Engineer: The target is a kinase from Bacillaceae, possibly just one domain of it: MPKKLFKKKTITEKDVAKYSVIGDGSDGIVYQISSKKCVKLFFKEETCKLELRGLKAGKSSLALPKLYEYGDNYIVSEYIEGISLARYLKRGYKIDEALTKKILFVLKEFQRIGFTRWDTDARHVLICEKTGGLKIVDHKRAFGKTRRMPIKLMNDLDKLGGVTDFLTHVKKLNPALYPDWSTYYKEQLQPRNMS

The starting binder is a nanobody, numbered sequentially along its chain: QVQLQESGGGLVQAGGSLRLSCAASGSDFRFFDFGWYRQAPGKLRELVAAILIRGSTNYADSVKGRFTISRDNAKNTVYLQMNSLKAEDTAVYYCNAMDAHYGSDAEYWGQGTQVTVSS

This is the structural model for those sequences.
Amino acid sequence: MPKKLFKKKTITEKDVAKYSVIGDGSDGIVYQISSKKCVKLFFKEETCKLELRGLKAGKSSLALPKLYEYGDNYIVSEYIEGISLARYLKRGYKIDEALTKKILFVLKEFQRIGFTRWDTDARHVLICEKTGGLKIVDHKRAFGKTRRMPIKLMNDLDKLGGVTDFLTHVKKLNPALYPDWSTYYKEQLQPRNMS
Amino acid sequence: QVQLQESGGGLVQAGGSLRLSCAASGSDFRFFDFGWYRQAPGKLRELVAAILIRGSTNYADSVKGRFTISRDNAKNTVYLQMNSLKAEDTAVYYCNAMDAHYGSDAEYWGQGTQVTVSS
Repeated sequence: MPKKLFKKKTITEKDVAKYSVIGDGSDGIVYQISSKKCVKLFFKEETCKLELRGLKAGKSSLALPKLYEYGDNYIVSEYIEGISLARYLKRGYKIDEALTKKILFVLKEFQRIGFTRWDTDARHVLICEKTGGLKIVDHKRAFGKTRRMPIKLMNDLDKLGGVTDFLTHVKKLNPALYPDWSTYYKEQLQPRNMS
Repeated sequence: QVQLQESGGGLVQAGGSLRLSCAASGSDFRFFDFGWYRQAPGKLRELVAAILIRGSTNYADSVKGRFTISRDNAKNTVYLQMNSLKAEDTAVYYCNAMDAHYGSDAEYWGQGTQVTVSS
């Protein structure tokens, strides 16, 4: 059976001091344990609990990192080697039809696994280097306020210069989604871009 | 945290060459990818070239074959070698660094260096 890496419910920076930091944000610090695993040490147990709920709900989904171990203030999960969608676009790569199809798959997976929020930040969408598949990190808001349209993602894509390409591909790949998402763009984003 | 200082700009005749440098300080250079951007008067800022933390590069179509981006991790410096310069390359060139750590959206800009290509 899998051996637990940590023997306590709560860990401190001393417990992870030997590992390299690979993430540092408002919620906690991410350390790389191995080529396959990382641990997030959360600043607040409340946030850890919210993230864990999302990862448990998505245990069978390819759109989420595998969950290996957890305590009250830490989560050990799959290390995703890749580039975020935000960095990908900032560095001049484009959203093509294949990438749009993968994004739509992710959003459908959020629905299937019972998330109430079908949205994500572009910086939390990781493009796996080896497979080209998408894995989404940061699930503390997975069961927050209901959201059935990827508003934050479209806002991020607009800032990064990818939203019109994305919507063009959505029209082709899933025309049922296009009217509402296109209307959001035209009414909320496009006027700000016309300044 | 991160400070970027561009250098190497100036006035050059069409067909000539310049090498831009971007010196980075204040953080671990190996965890950042970099881009060179340019902005001509009255135009939107555009990506010229990018280099990722593992060395992969990307170029705008308008500069492919003429410009080369590189990085020297020992010197904490990113370079843009610009050959066969054209009048259309006249712009302020900016260095940009993005933090590649998980979940980061940290982004840093230099102050820019002017490149002017005369005919």

Analyst: Every structure and outcome here comes from computational prediction, with nothing measured in a lab.

Engineer: In the first round, does the nanobody with Ile53Pro and Asp99Asn bind more tightly or more loosely?

Analyst: More tightly, by prediction, so it becomes the parent, the best design so far. In CDR3, Asp99 only grazes the target's Arg87, whereas Asn99 hydrogen-bonds to it through the backbone. In CDR2, Pro53 brushes the target's Gly82 and Glu129, where isoleucine has no steady contact. Neither mutation can take sole credit.

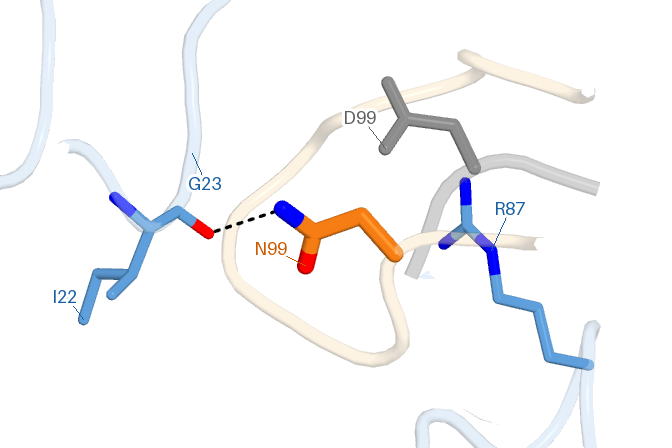
Asp99Asn near the target's Ile22, Gly23 and Arg87, with the old side chain gray, the new one orange and target residues blue. Each close-up shows one of several predicted models, with close polar atoms joined by dashes; the text counts only contacts that most of the models share.

Engineer: Is Asn99Asp with His101Phe favourable for binding?

Analyst: It is predicted to be unfavourable, so the parent stays. His101 in CDR3 rests on the target's Tyr79, and phenylalanine also reaches Ile22, Gly23 and Val30. Asp99 keeps the backbone bond, but hydrogen bonds to the target's Ser20 and Glu129 disappear elsewhere, perhaps outweighing the extra packing.

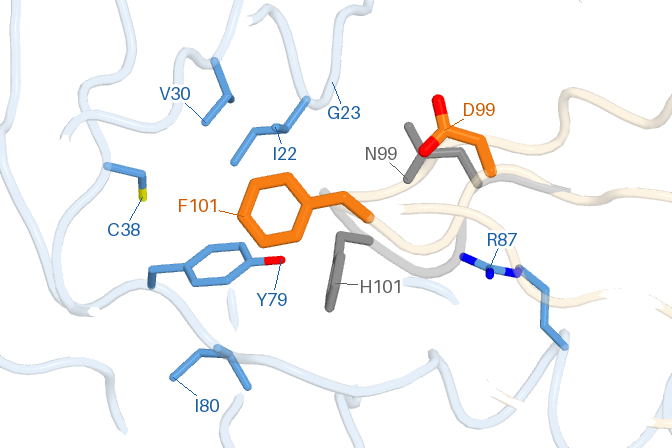
His101Phe and Asn99Asp with the target's Ile22, Val30, Tyr79 and Arg87.

Engineer: What does Phe31Ile in CDR1 do to target engagement?

Analyst: Probably nothing, and the parent stays. Phenylalanine lies against the target's Ser20, Ile22 and Gln32, while isoleucine keeps only Ile22. That hydrophobic contact may be the one that matters.

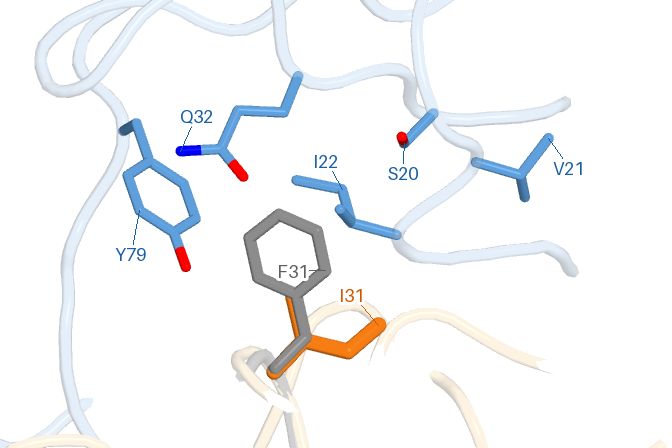
Phe31Ile beside the target's Ser20, Ile22 and Gln32.

Engineer: Do Asp28Asn, Arg54Leu, Met98Gln and His101Leu together strengthen, weaken or preserve binding?

Analyst: They strengthen it, by this estimate, giving a new parent. Leu101 moves from the target's Tyr79 to a greasy patch at Gly82, Ile83 and Leu126. Leu54 in CDR2 gives up arginine's salt bridge with the target's Glu81, but keeps its packing and avoids the like charge of Lys130. Gln98 in CDR3 trades methionine's broader packing for a hydrogen bond to the target's Arg87. Asn28 in CDR1 bonds to the target's Val21 backbone instead of Ser20. Their individual shares are unknown.

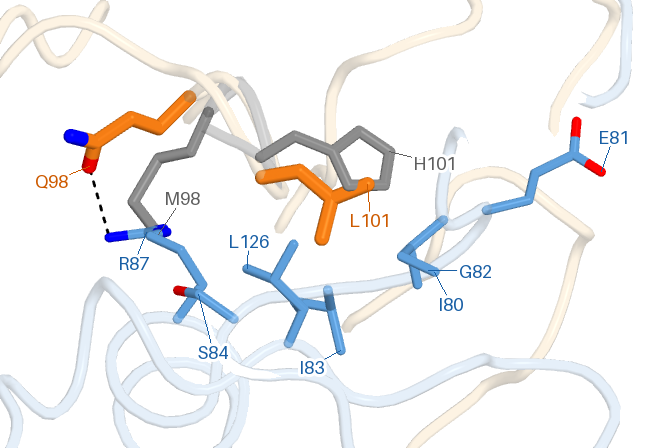
His101Leu and Met98Gln with the target's Gly82, Ile83, Arg87 and Leu126.

Engineer: In the model, does Asn99Trp tighten or loosen the complex?

Analyst: Neither, so the modelled result leaves the parent in place. Asn99 now hydrogen-bonds to the backbone of the target's Ile22. Tryptophan keeps such a bond and adds packing from Val21 to Gly23, so the position seems to have room for bulk without rewarding it.

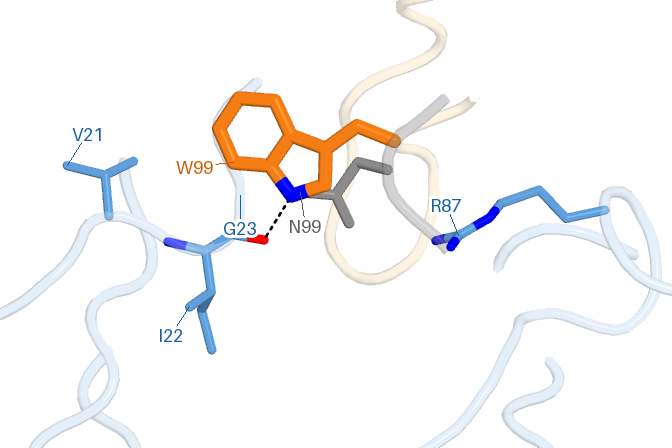
Asn99Trp along the target's Val21, Ile22 and Gly23.

Engineer: Is binding tighter or looser with Leu52Gln and Thr57Ile, both in CDR2?

Analyst: Far looser, by prediction, and the pair is dropped. In the parent, Leu52 nestles against the target's Ile83, Tyr93 and Glu129, and Thr57's backbone bonds to Tyr93. The variant has no reliable docked structure. A polar amide may suit that largely hydrophobic seat poorly.

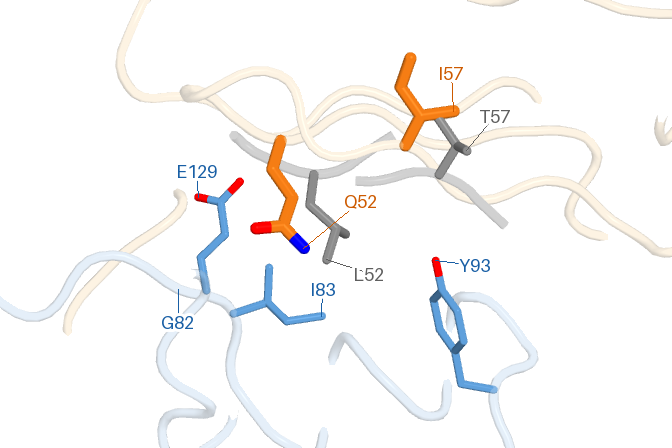
Leu52Gln and Thr57Ile with the target's Ile83, Tyr93 and Glu129.

Engineer: Is Leu52Ala with Thr57Lys a favourable change?

Analyst: It is predicted to be highly unfavourable, and the parent stays. Again the model cannot place the binder with confidence. Alanine would leave leucine's space against the target's Ile83 and Tyr93 unfilled, though Lys57 could also be responsible.

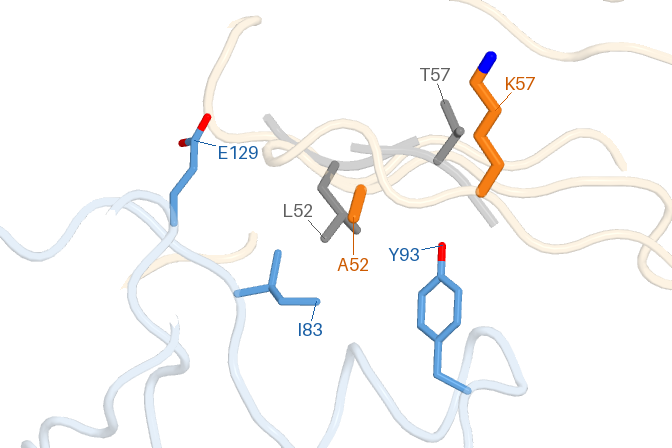
Leu52Ala and Thr57Lys near the target's Ile83 and Tyr93.

Engineer: What follows for engagement from Asp33Asn, Gly35Arg, Leu52Phe and Thr57Arg?

Analyst: Probably much weaker engagement, so none is kept. No dependable pose emerges. In the parent's CDR1, Asp33 forms salt bridges with Arg87 and Arg91 on a target helix, and Gly35 lies just beside Arg91. Arg35 would bring bulk and positive charge there, while Phe52 might overfill leucine's seat.

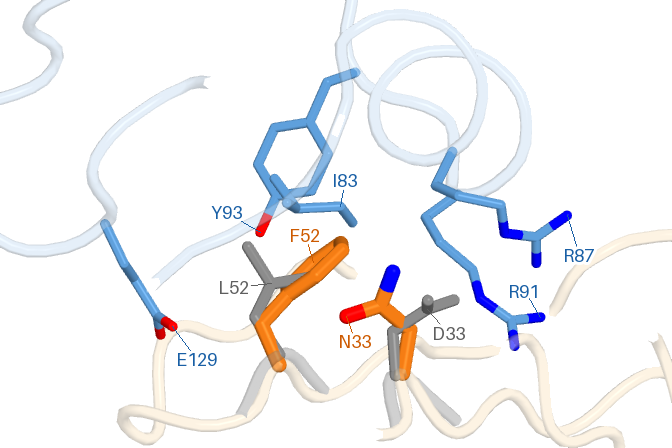
Asp33Asn and Leu52Phe, laid onto the parent's pose, with the target's Ile83, Arg87, Arg91 and Tyr93.

Engineer: What is your estimate for Arg30Tyr with Phe34Val in CDR1?

Analyst: Weaker predicted binding, so the parent stays. Tyr30 hydrogen-bonds to the target's Gln32 as arginine does, and residue 34 only skims Arg91 either way. The binder's Asn28 switches from Val21 to Ser20, and Phe31 leaves Gln32. The loop may settle differently, but the contacts give no clear cause.

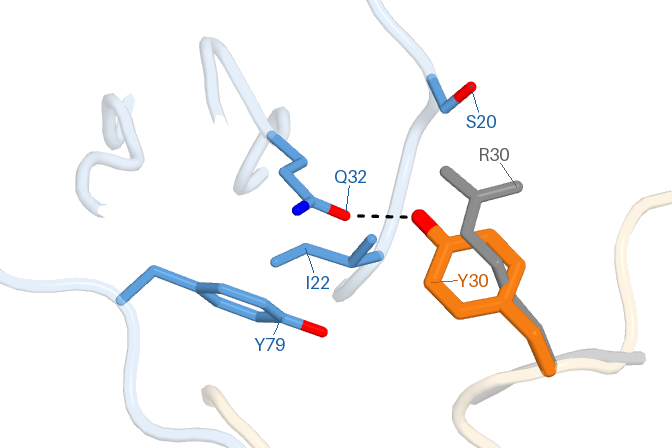
Arg30Tyr near the target's Ser20 and Gln32.

Engineer: Does Phe31Ile tighten or loosen the modelled complex on the current parent?

Analyst: It tightens the modelled complex, and this becomes the parent. Isoleucine again keeps only the target's Ile22, giving up Ser20, Gln32 and Tyr79. The contacts don't explain the gain, but the same mutation is neutral in round three, so its value appears to depend on the surrounding sequence.

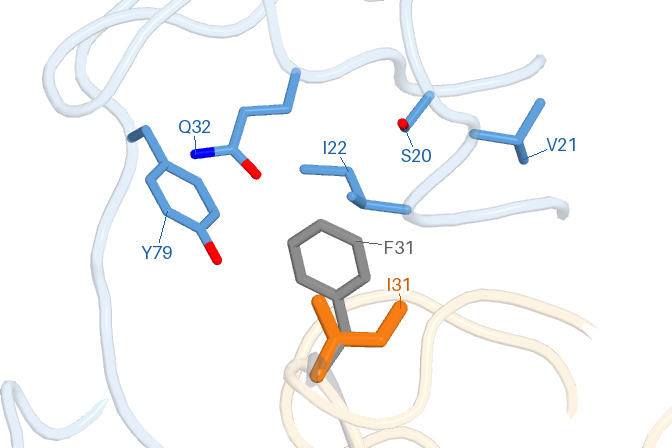
Phe31Ile with the target's Ile22, Gln32 and Tyr79.

Engineer: Does Ile31Thr bind more tightly or more loosely?

Analyst: Much more loosely, the prediction says, so Ile31 stays. Threonine only brushes the target's Ile22, where isoleucine packs properly, and the binder's Asp33 loses its packing on Arg91. Since phenylalanine and isoleucine both serve here, the position probably needs a substantial hydrophobic side chain.

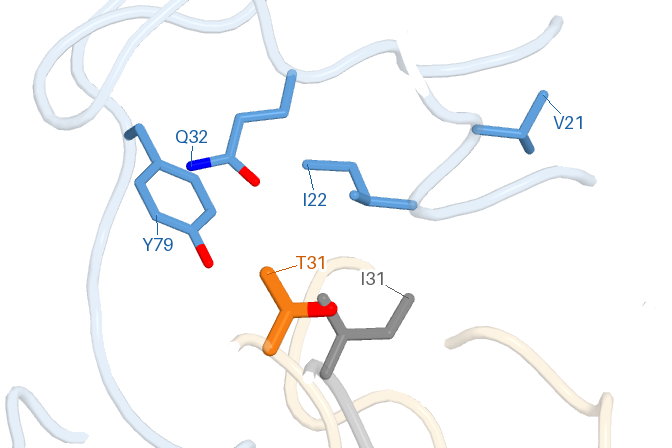
Ile31Thr beside the target's Ile22, Gln32 and Tyr79.

Engineer: Is Leu54His favourable?

Analyst: It is predicted to be strongly unfavourable, and Leu54 stays. Histidine keeps the packing on the target's Glu81 and Glu129 and even adds a hydrogen bond to Glu129. The binder's Asp33 loses its salt bridge with Arg87, but the local contacts don't account for so large a drop.

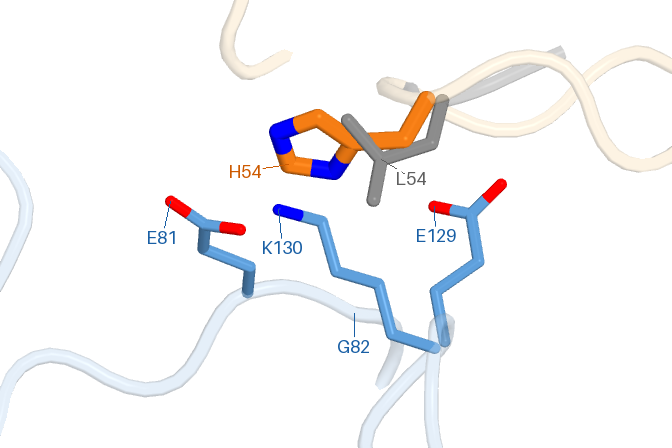
Leu54His among the target's Glu81, Glu129 and Lys130.

Engineer: What is the consequence of Gly35Trp with Asn58Tyr?

Analyst: Probably far weaker engagement, so the parent stays. Asn58 in CDR2 hydrogen-bonds to the backbone of the target's Arg91 and Gly92 and leans on Tyr93. The variant has no trustworthy pose. Tyrosine is unlikely to reproduce those amide bonds, and Trp35 may crowd Arg91.

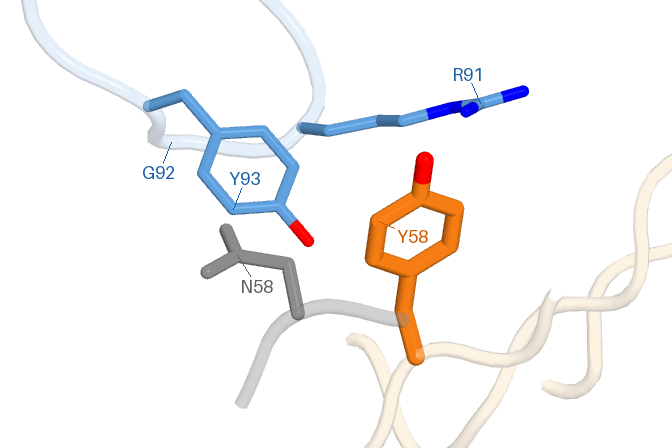
Asn58Tyr by the target's Arg91, Gly92 and Tyr93.

Engineer: Does Asp33Thr strengthen, weaken or preserve binding?

Analyst: It preserves it, by this estimate, and is not carried forward. The salt bridges to the target's Arg87 and Arg91 go, but threonine still packs on Ile83 and Arg91 and hydrogen-bonds to Arg91. The binder's Asp105 also picks up a salt bridge with Arg87, which may compensate.

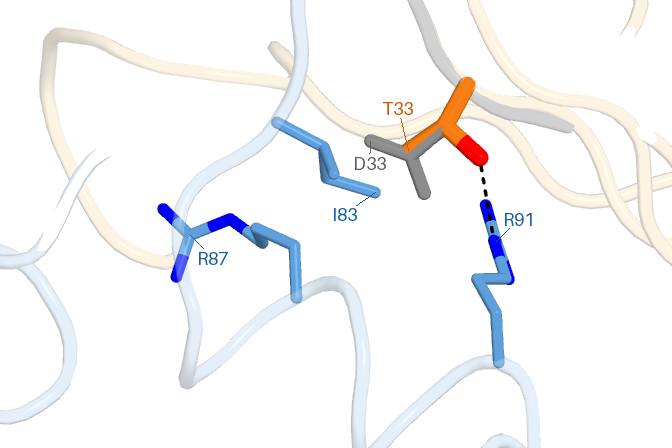
Asp33Thr with the target's Ile83, Arg87 and Arg91.

Engineer: Do Tyr102Phe and Gly103Asp in CDR3 tighten or loosen the complex?

Analyst: They tighten it in the model, making a new parent. Gly103 scarcely meets the target's Gly23 and Asp24, whereas Asp103 packs on Ala86 and Arg87 and forms salt bridges with Arg87 and Lys90. Without its hydroxyl, ring 102 stays on the target's Ile22 but shifts from Tyr79 and Leu126 to Gly23 and Val30. An acid against a basic helix and a nonpolar ring on a nonpolar patch could each help.

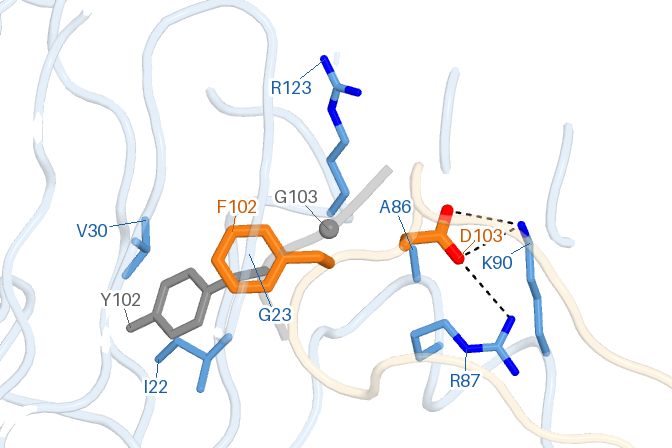
Tyr102Phe and Gly103Asp with the target's Ile22, Val30, Arg87 and Lys90.

Engineer: Is binding tighter or looser with Asn58Tyr and Asp103Asn?

Analyst: Far looser, as predicted here, so the parent stays. The binder adopts a different pose. Tyr58 leaves the target's Arg91 to Tyr93 stretch for Trp118, Arg148, Leu177 and Trp181, while Asn103 has no steady contact. Losing both the backbone bonds at 58 and the salt bridges at 103 plausibly unseats it.

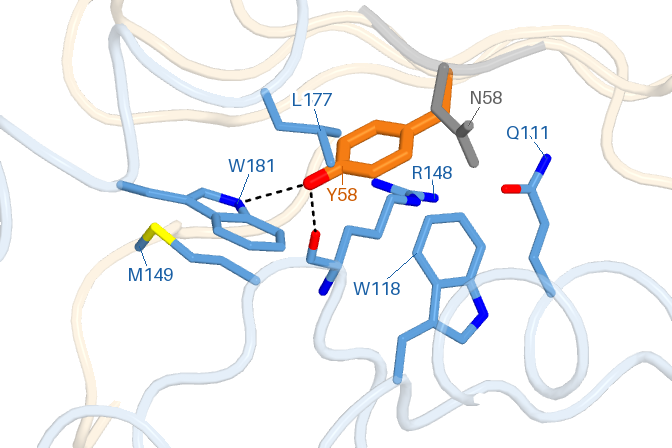
Asn58Tyr, with the old binder laid onto the new pose, near the target's Trp118, Arg148, Leu177 and Trp181.

Engineer: Is the combination of Asp33Tyr, Gly35Asn, Leu52Tyr and Leu101Gly favourable?

Analyst: It is predicted to be very unfavourable, and is set aside. The model finds no convincing placement. Glycine removes Leu101's packing on the target's Tyr79, Gly82, Ile83 and Leu126, and the other mutations enlarge residues around Ile83 and Arg91. Any of them could contribute.

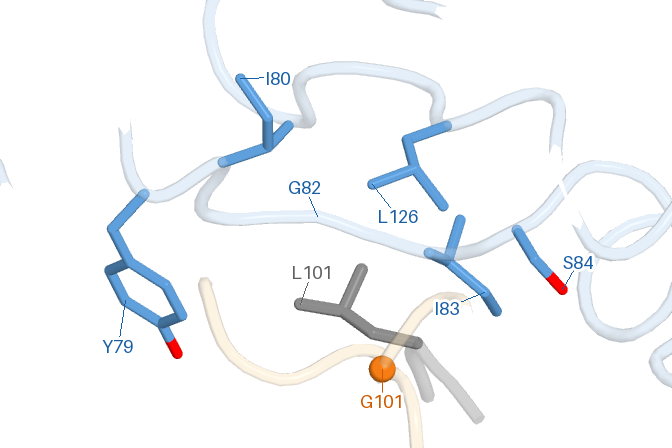
Leu101Gly, laid onto the parent's pose, with the target's Tyr79, Gly82, Ile83 and Leu126.

Engineer: Which design is best overall?

Analyst: The parent from round fifteen, which has a confidently modelled interface and is predicted to bind far better than the start. It carries Asp28Asn, Phe31Ile, Ile53Pro, Arg54Leu, Met98Gln, Asp99Asn, His101Leu, Tyr102Phe and Gly103Asp.

Its sequence is: QVQLQESGGGLVQAGGSLRLSCAASGSNFRIFDFGWYRQAPGKLRELVAAILPLGSTNYADSVKGRFTISRDNAKNTVYLQMNSLKAEDTAVYYCNAQNALFDSDAEYWGQGTQVTVSS

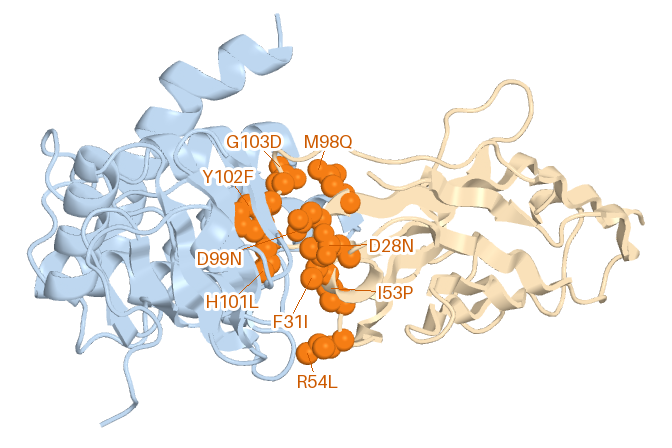
The final complex, with the target pale blue, the binder pale orange and side chains that differ from the start as orange spheres.

Engineer: What does this target want from a binder?

Analyst: The predictions favour acidic and hydrogen-bonding partners for its basic helix. The binder's Asp103 meets Arg87 and Lys90, Gln98 bonds to Arg87, and Asp33, Tyr37 and Asn96 hold Arg91, though threonine also serves at 33. Asn58 grips the target backbone just beyond.

They also favour hydrophobic side chains alongside: the binder's Ile31 and Phe102 on the target's Ile22, Leu52 and Leu101 around Ile83, and Leu54 against Glu81 and Glu129.

The clearest things to avoid are threonine at binder position 31 and histidine at 54. Replacing Gly35, Leu52, Thr57 or Asn58 also looks risky, although those losses all come from combined mutations. Extra contacts alone, as with Trp99, do not ensure better predicted binding.